# A minibinder against ribosome-binding factor A

The starting design was a helical minibinder of 94 residues, set against a largely helical face of ribosome-binding factor A from unclassified Enterobacteriaceae.

Target sequence: MEKNKYRQLKVANELKKQISYILANNINDTRFNKLITITDVLVSKDLSFAQIFICYPHIKDTLCHNKKRELCFLNAISGYIKHILTQKIILRHIPHLKFFFDNSLNIGAHITKLLNQNNI

Starting design: DEEVKEEAKEFLKEYLGGYSALYRVFEEALDEVFEEGMSEDVAYDIFGIVILAQILDVSDKELEEVVEQMVKDRPEYRETYERLLERLKEVRHQ

Here is the predicted structure of the unmutated complex.
């Protein structure tokens, strides 16, 4: 019996690769910040849903409002990204995509700093 | 839910210039869906249709294909998605 964890990881790695390419090459809007990096992709056990984690590794002074706006844009075009993926990847079903900020590294440090400033 | 709706409106207001006919079409589609307890994903689908049509300027064929996929995923919103698509196609050709 094939393990779902191996399929999840294989799909996650392919999605990470292809979505990174799409964001760099298929989104022709000057308002979109192309300095975005996908840090991780997590796919559900039934392969129906994928969480796409992003960060901005070289933009340490980006305002929170700009990050939220970029995330909103990405989630709004997730159906378009999925459409492009159906043309590039031979999968029976492309998972639904949802984008999230990666809080594990740089964002965590910034949030801690902001909390300390607000804790006055 | 209401936070997603307000963020959505604010985002498109900035992108579309706030008072365009397109913003009004978008707002009507959102209001229709919010009456029934819209999920965040449906709000994002509605945003995406407007963004694809007017900001990314994808072809009518590509737009139709994306909307068809959205309808497959959420058949209960077929009329909402298709009505929005037809309105946006009309606006694109003015």
């Amino acid at each position: 019996m094939e393990k779902n964890k191996y399929r999840q990881l294989k799909v996650a790695n392919e999605l990470k690769k292809q979505i990174s390419y799409i964001l760099a090459n298929n989104i022709n809007d000057t308002r979109f910040n192309k300095l975005i990096t996908i840090t991780d992709v997590l796919v559900s056990k039934d392969l129906s849903f994928a969480q796409i984690f992003i960060c901005y590794p070289h933009i340490k002074d980006t305002l929170c409002h700009n990050k939220k706006r970029e995330l909103c844009f990405l989630n709004a075009i997730s159906g378009y990204i999925k459409h492009i993926l159906t043309q590039k990847i031979i999968l029976r079903h492309i998972p639904h995509l949802k984008f999230f900020f990666d809080n594990s590294l740089n964002i965590g440090a910034h949030i801690t700093k902001l909390l300390n400033q607000n804790n006055i | 839910d209401e936070e997603v709706k307000e963020e959505a409106k604010e985002f498109l207001k900035e992108y579309l210039g706030g008072y365009s006919a397109l913003y009004r079409v978008f707002e009507e589609a959102l209001d229709e869906v919010f009456e029934e307890g819209m999920s965040e994903d449906v709000a994002y689908d509605i945003f995406g249709i407007v963004i694809l049509a007017q900001i990314l300027d994808v072809s009518d064929k590509e737009l139709e294909e994306v909307v068809e996929q959205m309808v497959k995923d959420r058949p209960e919103y077929r009329e909402t998605y298709e009505r929005l698509l037809e309105r946006l196609k009309e606006v694109r050709h003015q």

All structures and binding effects here were computed, not measured, and may be mistaken.

Binder helix 1 lay against target Lys68, Arg69, Cys72 and Phe73. Helix 3 crossed the mostly nonpolar stretch from target Cys72 to Tyr80, while the following loop and helix 4 gathered around that tyrosine and reached target Lys82 and His83. Below, every mutated residue belongs to the binder and its contact partners to the target. Each mutant was compared with the working design, the best one up to that point.

## Around target Tyr80 and the neighboring loop

The first mutant had tryptophan in place of Glu14, Leu52 and Gln69, and valine in place of Glu62. Glu14 had formed a salt bridge with Arg69, Leu52 and Glu62 had rested on Tyr80, and Gln69 had grazed Lys82. The set was predicted to weaken binding greatly. No reliable pose emerged, perhaps because the bulky rings crowded the interface.

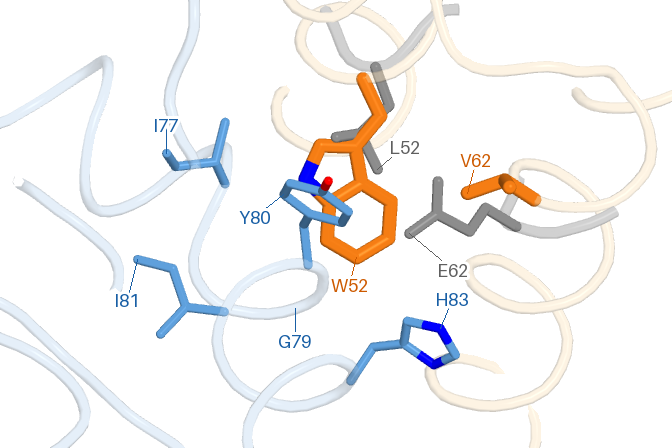
Tryptophan in place of Leu52 and valine in place of Glu62, overlaid on the earlier pose near target Tyr80 and His83, with old side chains gray, new ones orange and target residues blue. In every panel, a dashed line is a polar contact in that particular model; a bond that most other predictions lack is treated as absent in the text.

Next came glycine in place of Phe11 and Leu56, with serine in place of Ile55. Phe11 had covered Arg69, Cys72 and Phe73, Leu56 had met Tyr80, and Ile55 had brushed Asp29 and Arg31. This was computed to be highly unfavorable. The binder could not be placed with confidence, plausibly because so much nonpolar surface was gone.

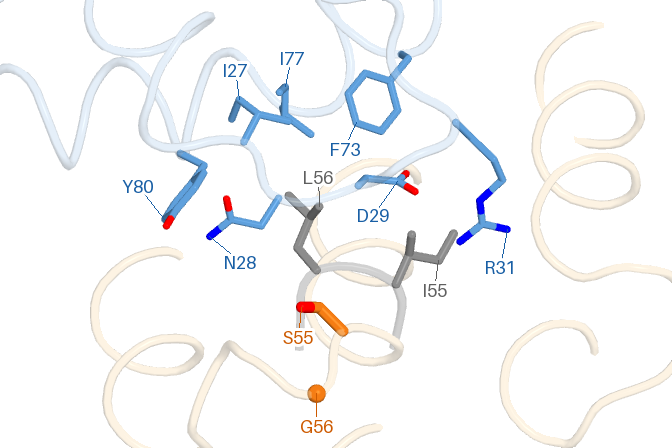
Glycine in place of Leu56 and serine in place of Ile55, overlaid on the earlier pose near target Asp29, Arg31 and Tyr80.

Another mutant carried isoleucine in place of Glu40, tyrosine in place of Leu56 and methionine in place of Asp73. Glu40 and Asp73 had paired with Lys98 and Lys82, respectively, and Leu56 had touched Tyr80. Predicted binding weakened sharply, and the pose was uncertain. Losing the charge pairs or enlarging the loop residue could each have contributed.

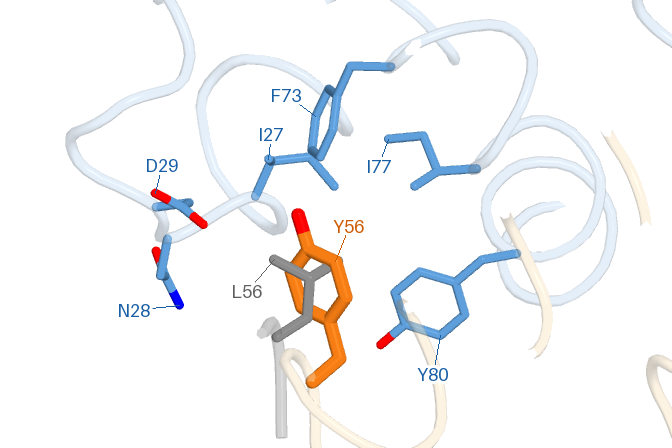
Tyrosine in place of Leu56, near target Ile27 and Tyr80.

Aspartate in place of Tyr15 was combined with glutamine in place of Ile55 and asparagine in place of Val66. Tyr15 had leaned on Arg31, Ile55 had skimmed Asp29 and Arg31, and Val66 had sat against Tyr80 and His83. The combination was computed to be very unfavorable and gave no dependable pose. Polar groups are costly to bury, which may explain it.

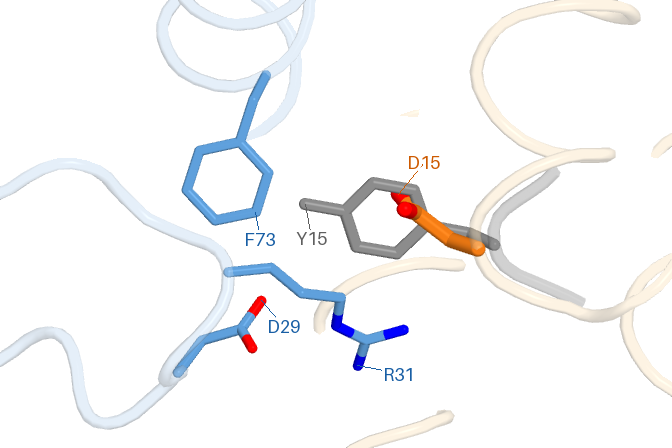
Aspartate in place of Tyr15, overlaid on the earlier pose near target Asp29, Arg31 and Phe73.

## Along the target helix from Lys68 to Ala76

One mutant put isoleucine in place of Glu7, lysine in place of Glu36 and Glu65, and glycine in place of Leu56. Glu7 had formed a salt bridge with Lys68, Glu65 had hydrogen-bonded to His83, and Leu56 had met Tyr80; Glu36 had no lasting partner. These mutations were predicted to weaken binding severely. No clear pose remained, possibly because added positive charge suited this basic surface poorly.

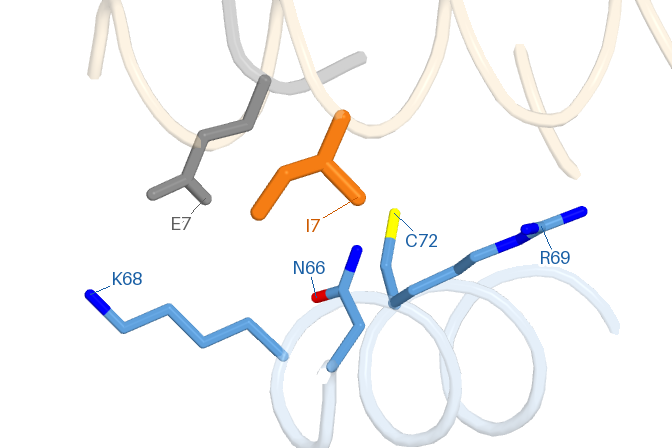
Isoleucine in place of Glu7, near target Lys68, Arg69 and Cys72.

Lysine in place of Glu14 came with valine in place of Tyr44, tyrosine in place of Phe47 and glutamine in place of Glu62. Both original rings had lain over Cys72 and Ala76, with Tyr44 also reaching Asn75, while Glu14 had paired with Arg69 and Glu62 had touched Tyr80. The computed effect was strongly unfavorable, leaving the placement unresolved. Repulsion from target Arg69 and loss of the Tyr44 ring were plausible causes.

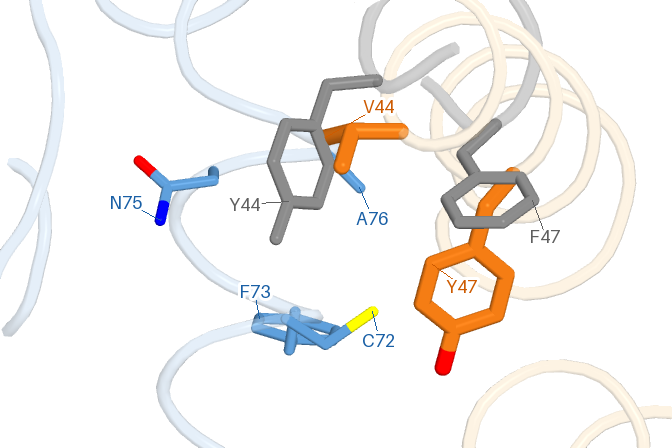
Valine in place of Tyr44 and tyrosine in place of Phe47, near target Cys72, Asn75 and Ala76.

The next mutant had valine in place of Phe47, glutamine in place of Glu62 and aspartate in place of Gln69. Phe47 had contacted Cys72 and Ala76, Glu62 had met Tyr80, and Gln69 had just reached Lys82. Predicted binding was essentially unchanged, and the mutations were not kept. Val47 retained Ala76, Gln62 only grazed Tyr80, and Asp69 hydrogen-bonded to His83. The ring at position 47 seemed dispensable, unless the new bond masked its loss.

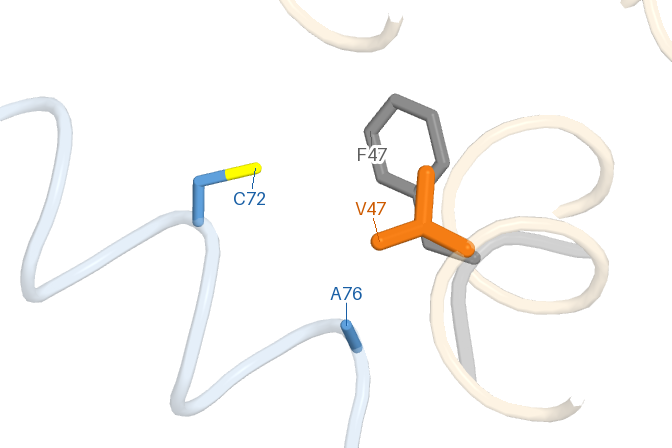
Valine in place of Phe47, beside target Cys72 and Ala76.

Leucine in place of Glu36, glutamate in place of Tyr44 and glycine in place of Gln69 followed. Of these, only Tyr44 had made substantial contact, with Cys72, Asn75 and Ala76. The mutant was computed to be unfavorable. Glu44 and binder Asp41 formed salt bridges with Lys98, Leu36 and Gly69 had no steady partners, and binder Glu7 lost its packing against Lys68. The new charge pairs apparently could not make up for the lost packing.

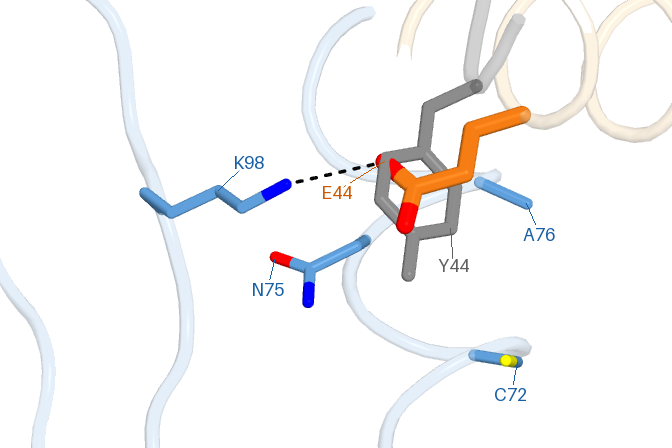
Glutamate in place of Tyr44, with target Cys72, Asn75, Ala76 and Lys98.

Isoleucine in place of Glu7, glycine in place of Leu56 and lysine in place of Glu65 returned, now with glutamate in place of Ala21. The first three positions had contacted Lys68, Tyr80 and His83, respectively, while Ala21 had no regular contact. This set was predicted to weaken binding greatly and yielded no trustworthy pose. The repeat implicated the shared mutations without singling one out.

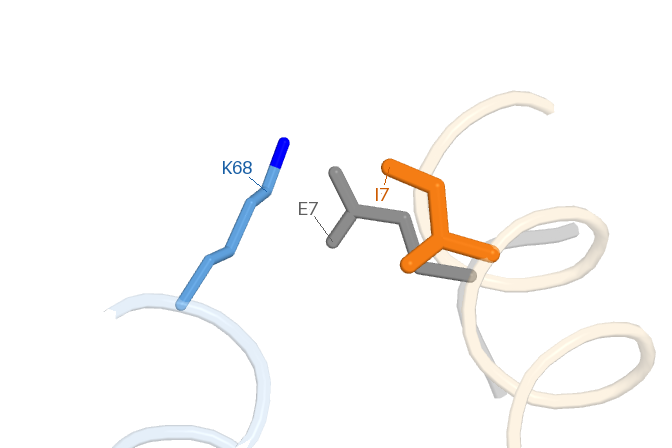
Isoleucine in place of Glu7, overlaid on the earlier pose beside target Lys68.

## The surfaces under binder helices 1 and 3

A further mutant had leucine in place of Gly48, isoleucine in place of Leu52, lysine in place of Leu56 and glutamine in place of Glu65. Gly48 had lightly touched Ala76, both leucines had rested on Tyr80, and Glu65 had bonded to His83. The result was computed to be very unfavorable, with no settled pose. There may have been too little room for a side chain at position 48.

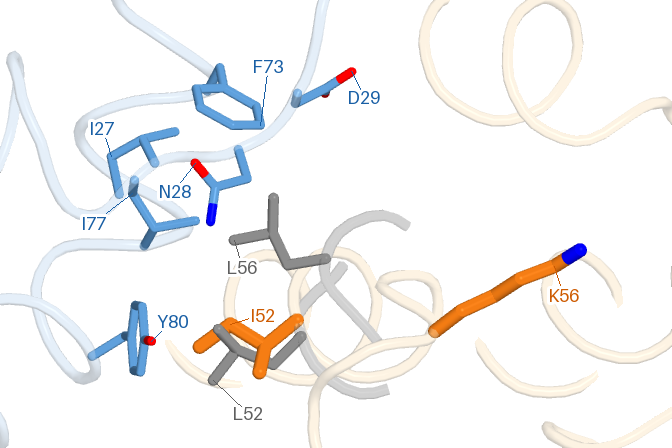
Lysine in place of Leu56 and isoleucine in place of Leu52, overlaid on the earlier pose near target Ile27, Ile77 and Tyr80.

Methionine in place of Glu7 was combined with leucine in place of Phe11 and isoleucine in place of Ala29. Glu7 had paired with Lys68, Phe11 had covered Arg69, Cys72 and Phe73, and Ala29 had no steady partner. Together they were predicted to strengthen binding, and this mutant replaced the start as the working design. Met7 and Leu11 both lay against Arg69 and Cys72, while Ile29 made no lasting contact. Flexible nonpolar chains may have fitted the cysteine and the arginine's hydrocarbon stem better, though no mutation was tested alone.

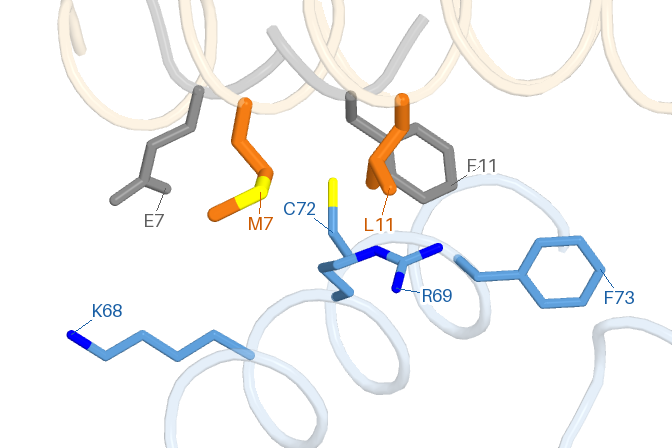
Methionine in place of Glu7 and leucine in place of Phe11, with target Lys68, Arg69, Cys72 and Phe73.

Then came aspartate in place of Glu14, methionine in place of Ile55 and valine in place of Leu56. In the new working design, Glu14 paired with Arg69, Ile55 lay on Asp29, and Leu56 touched Ile27 and Tyr80. Binding was predicted to weaken. Asp14 and Met55 kept those partners, but Val56 lost steady contact. The shorter loop residue was the likeliest cause, apparently outweighing new contacts from binder Met7 to Lys68 and binder Asp57 to Asn28.

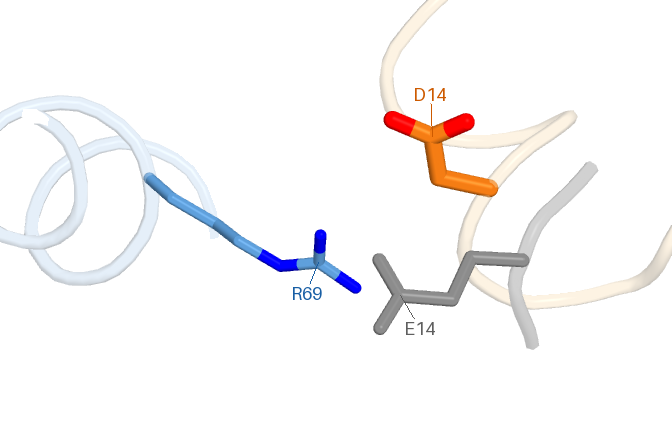
Aspartate in place of Glu14, beside target Arg69.

## The flanks at target His83 and Lys68

Another mutant carried histidine in place of Leu11, tryptophan in place of Tyr44, tyrosine in place of Val66 and alanine in place of Gln69. Leu11 and Tyr44 had flanked Cys72, Val66 had met Tyr80 and His83, and Gln69 had touched Lys82 and bonded to the Gly79 backbone. It was computed to be highly unfavorable. Tyr66 gained a hydrogen bond to the Tyr80 backbone, but Trp44 lost Asn75, Ala69 merely brushed His83, and His11 disengaged. Binder Met7, Glu14 and Tyr15 also lost or changed partners, suggesting that helix 1 had shifted.

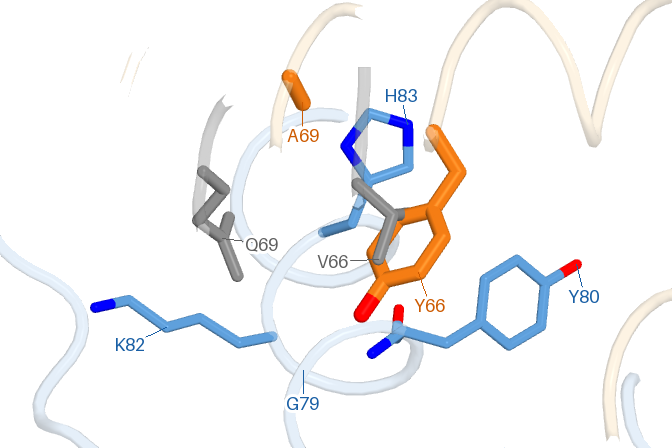
Tyrosine in place of Val66 and alanine in place of Gln69, with target Gly79, Tyr80, Lys82 and His83.

Glutamine in place of Glu3 accompanied phenylalanine in place of Tyr44, lysine in place of Leu52 and glycine in place of Glu65. Glu3 had grazed Lys68, Tyr44 had covered Cys72, Asn75 and Ala76, Leu52 had met Tyr80, and Glu65 had bonded to His83. Predicted binding weakened greatly, and no pose was convincing. A buried charge at position 52 or a helix loosened by glycine might have been responsible.

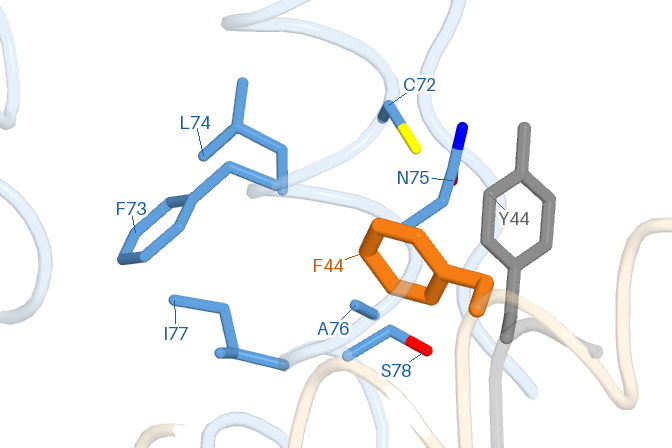
Phenylalanine in place of Tyr44, overlaid on the earlier pose near target Cys72, Asn75 and Ala76.

Tyrosine in place of Glu3, Met7 and Glu62 was tried with methionine in place of Gly48. Met7 had rested on Arg69 and Cys72, while Glu3 had only skimmed Lys68, Gly48 Ala76, and Glu62 Tyr80 and His83. These mutations were computed to be strongly unfavorable. The binder's position was uncertain, as when Gly48 was enlarged before, so crowding was again a possibility.

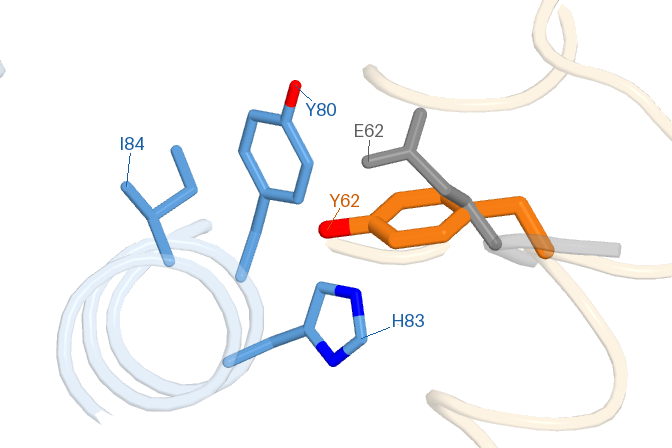
Tyrosine in place of Glu62, overlaid on the earlier pose near target Tyr80, His83 and Ile84.

## From target Ile77 to Arg31

The next mutant had valine in place of Ile51, asparagine in place of Ile55 and aspartate in place of Gln69. Ile51 had contacted Phe73 and Ile77, Ile55 had met Asp29, and Gln69 had engaged Gly79 and Lys82. The set was predicted to weaken binding. Val51 no longer reached Ile77, and Asn55 only brushed Asn28 and Asp29. Lost packing probably outweighed Asp69's hydrogen bond to His83 and a regained salt bridge from binder Asp73 to Lys82.

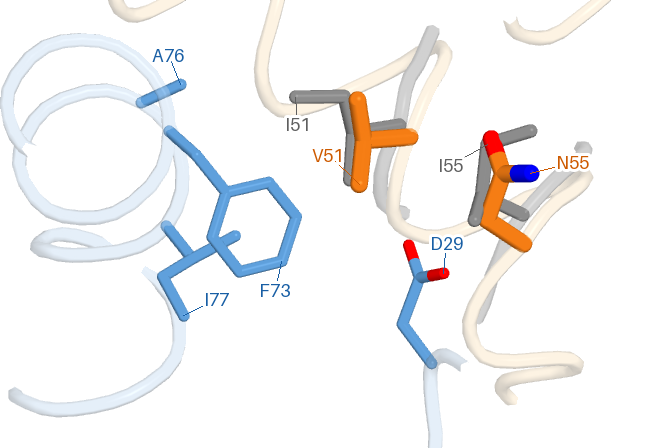
Valine in place of Ile51 and asparagine in place of Ile55, near target Asp29, Phe73 and Ile77.

Serine in place of Ala8 was combined with aspartate in place of Glu14, alanine in place of Phe47 and valine in place of Leu63. Glu14 had paired with Arg69 and Phe47 had lain on Cys72 and Ala76; the others had no steady partners. This mutant was computed to be favorable and became the working design. Asp14 engaged Arg31 through a salt bridge and a backbone hydrogen bond, Ser8 grazed Cys72, Ala47 grazed Ala76, and Val63 made no lasting contact. Binder Met7 gained Lys68 and Leu11 gained Phe73, while Ile55 lost Asp29. Asp14 had stayed with Arg69 in an earlier mutant, so its switch probably depended on the accompanying mutations, perhaps because removing the ring let helix 1 settle differently.

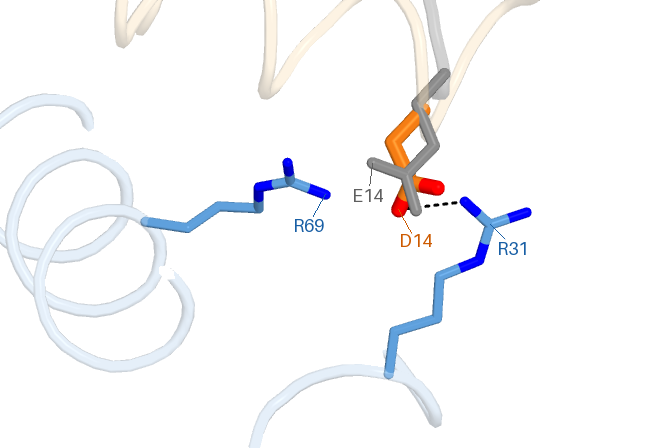
Aspartate in place of Glu14, with target Arg31 and Arg69.

## The whole interface

That mutant was the best design overall, predicted to bind far more strongly than the start. It carried Met7, Ser8, Leu11, Asp14, Ile29, Ala47 and Val63.

Final design: DEEVKEMSKELLKDYLGGYSALYRVFEEILDEVFEEGMSEDVAYDIAGIVILAQILDVSDKEVEEVVEQMVKDRPEYRETYERLLERLKEVRHQ

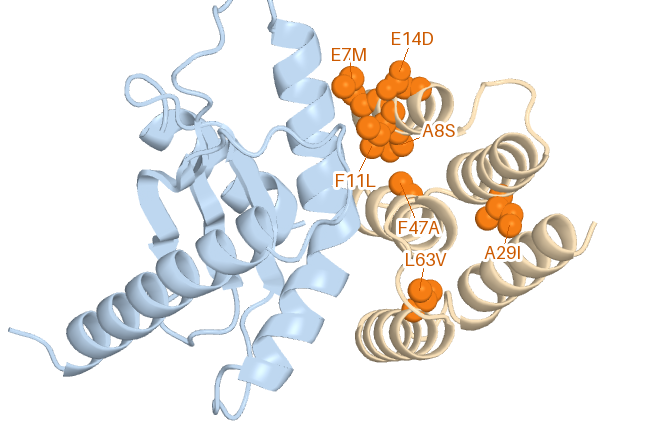
The final complex, with the target pale blue, the binder pale orange and side chains that differ from the start as orange spheres.

On binder helix 1, the predictions favored flexible nonpolar side chains at positions 7 and 11, over target Arg69, Cys72 and Phe73, with Tyr15 reaching target Asp29 and Arg31. On helix 3 they favored keeping Tyr44 over target Ala76 and Ile51 against target Phe73 and Ile77, whereas position 47 could be small. Target Tyr80 was best served by the aliphatic cluster of binder Leu52, Leu56, Val58 and Val66. At the rim, binder acids at positions 3, 10, 14, 40 and 65 met target Lys68, Arg69, Arg31, Lys98 and His83, respectively.

The predictions disfavored mutants that enlarged binder Gly48, replaced Tyr44, Leu52 or Leu56, shortened Ile51, or brought lysines to this basic face. Because mutations always came in groups, each of these single-position preferences remains an inference.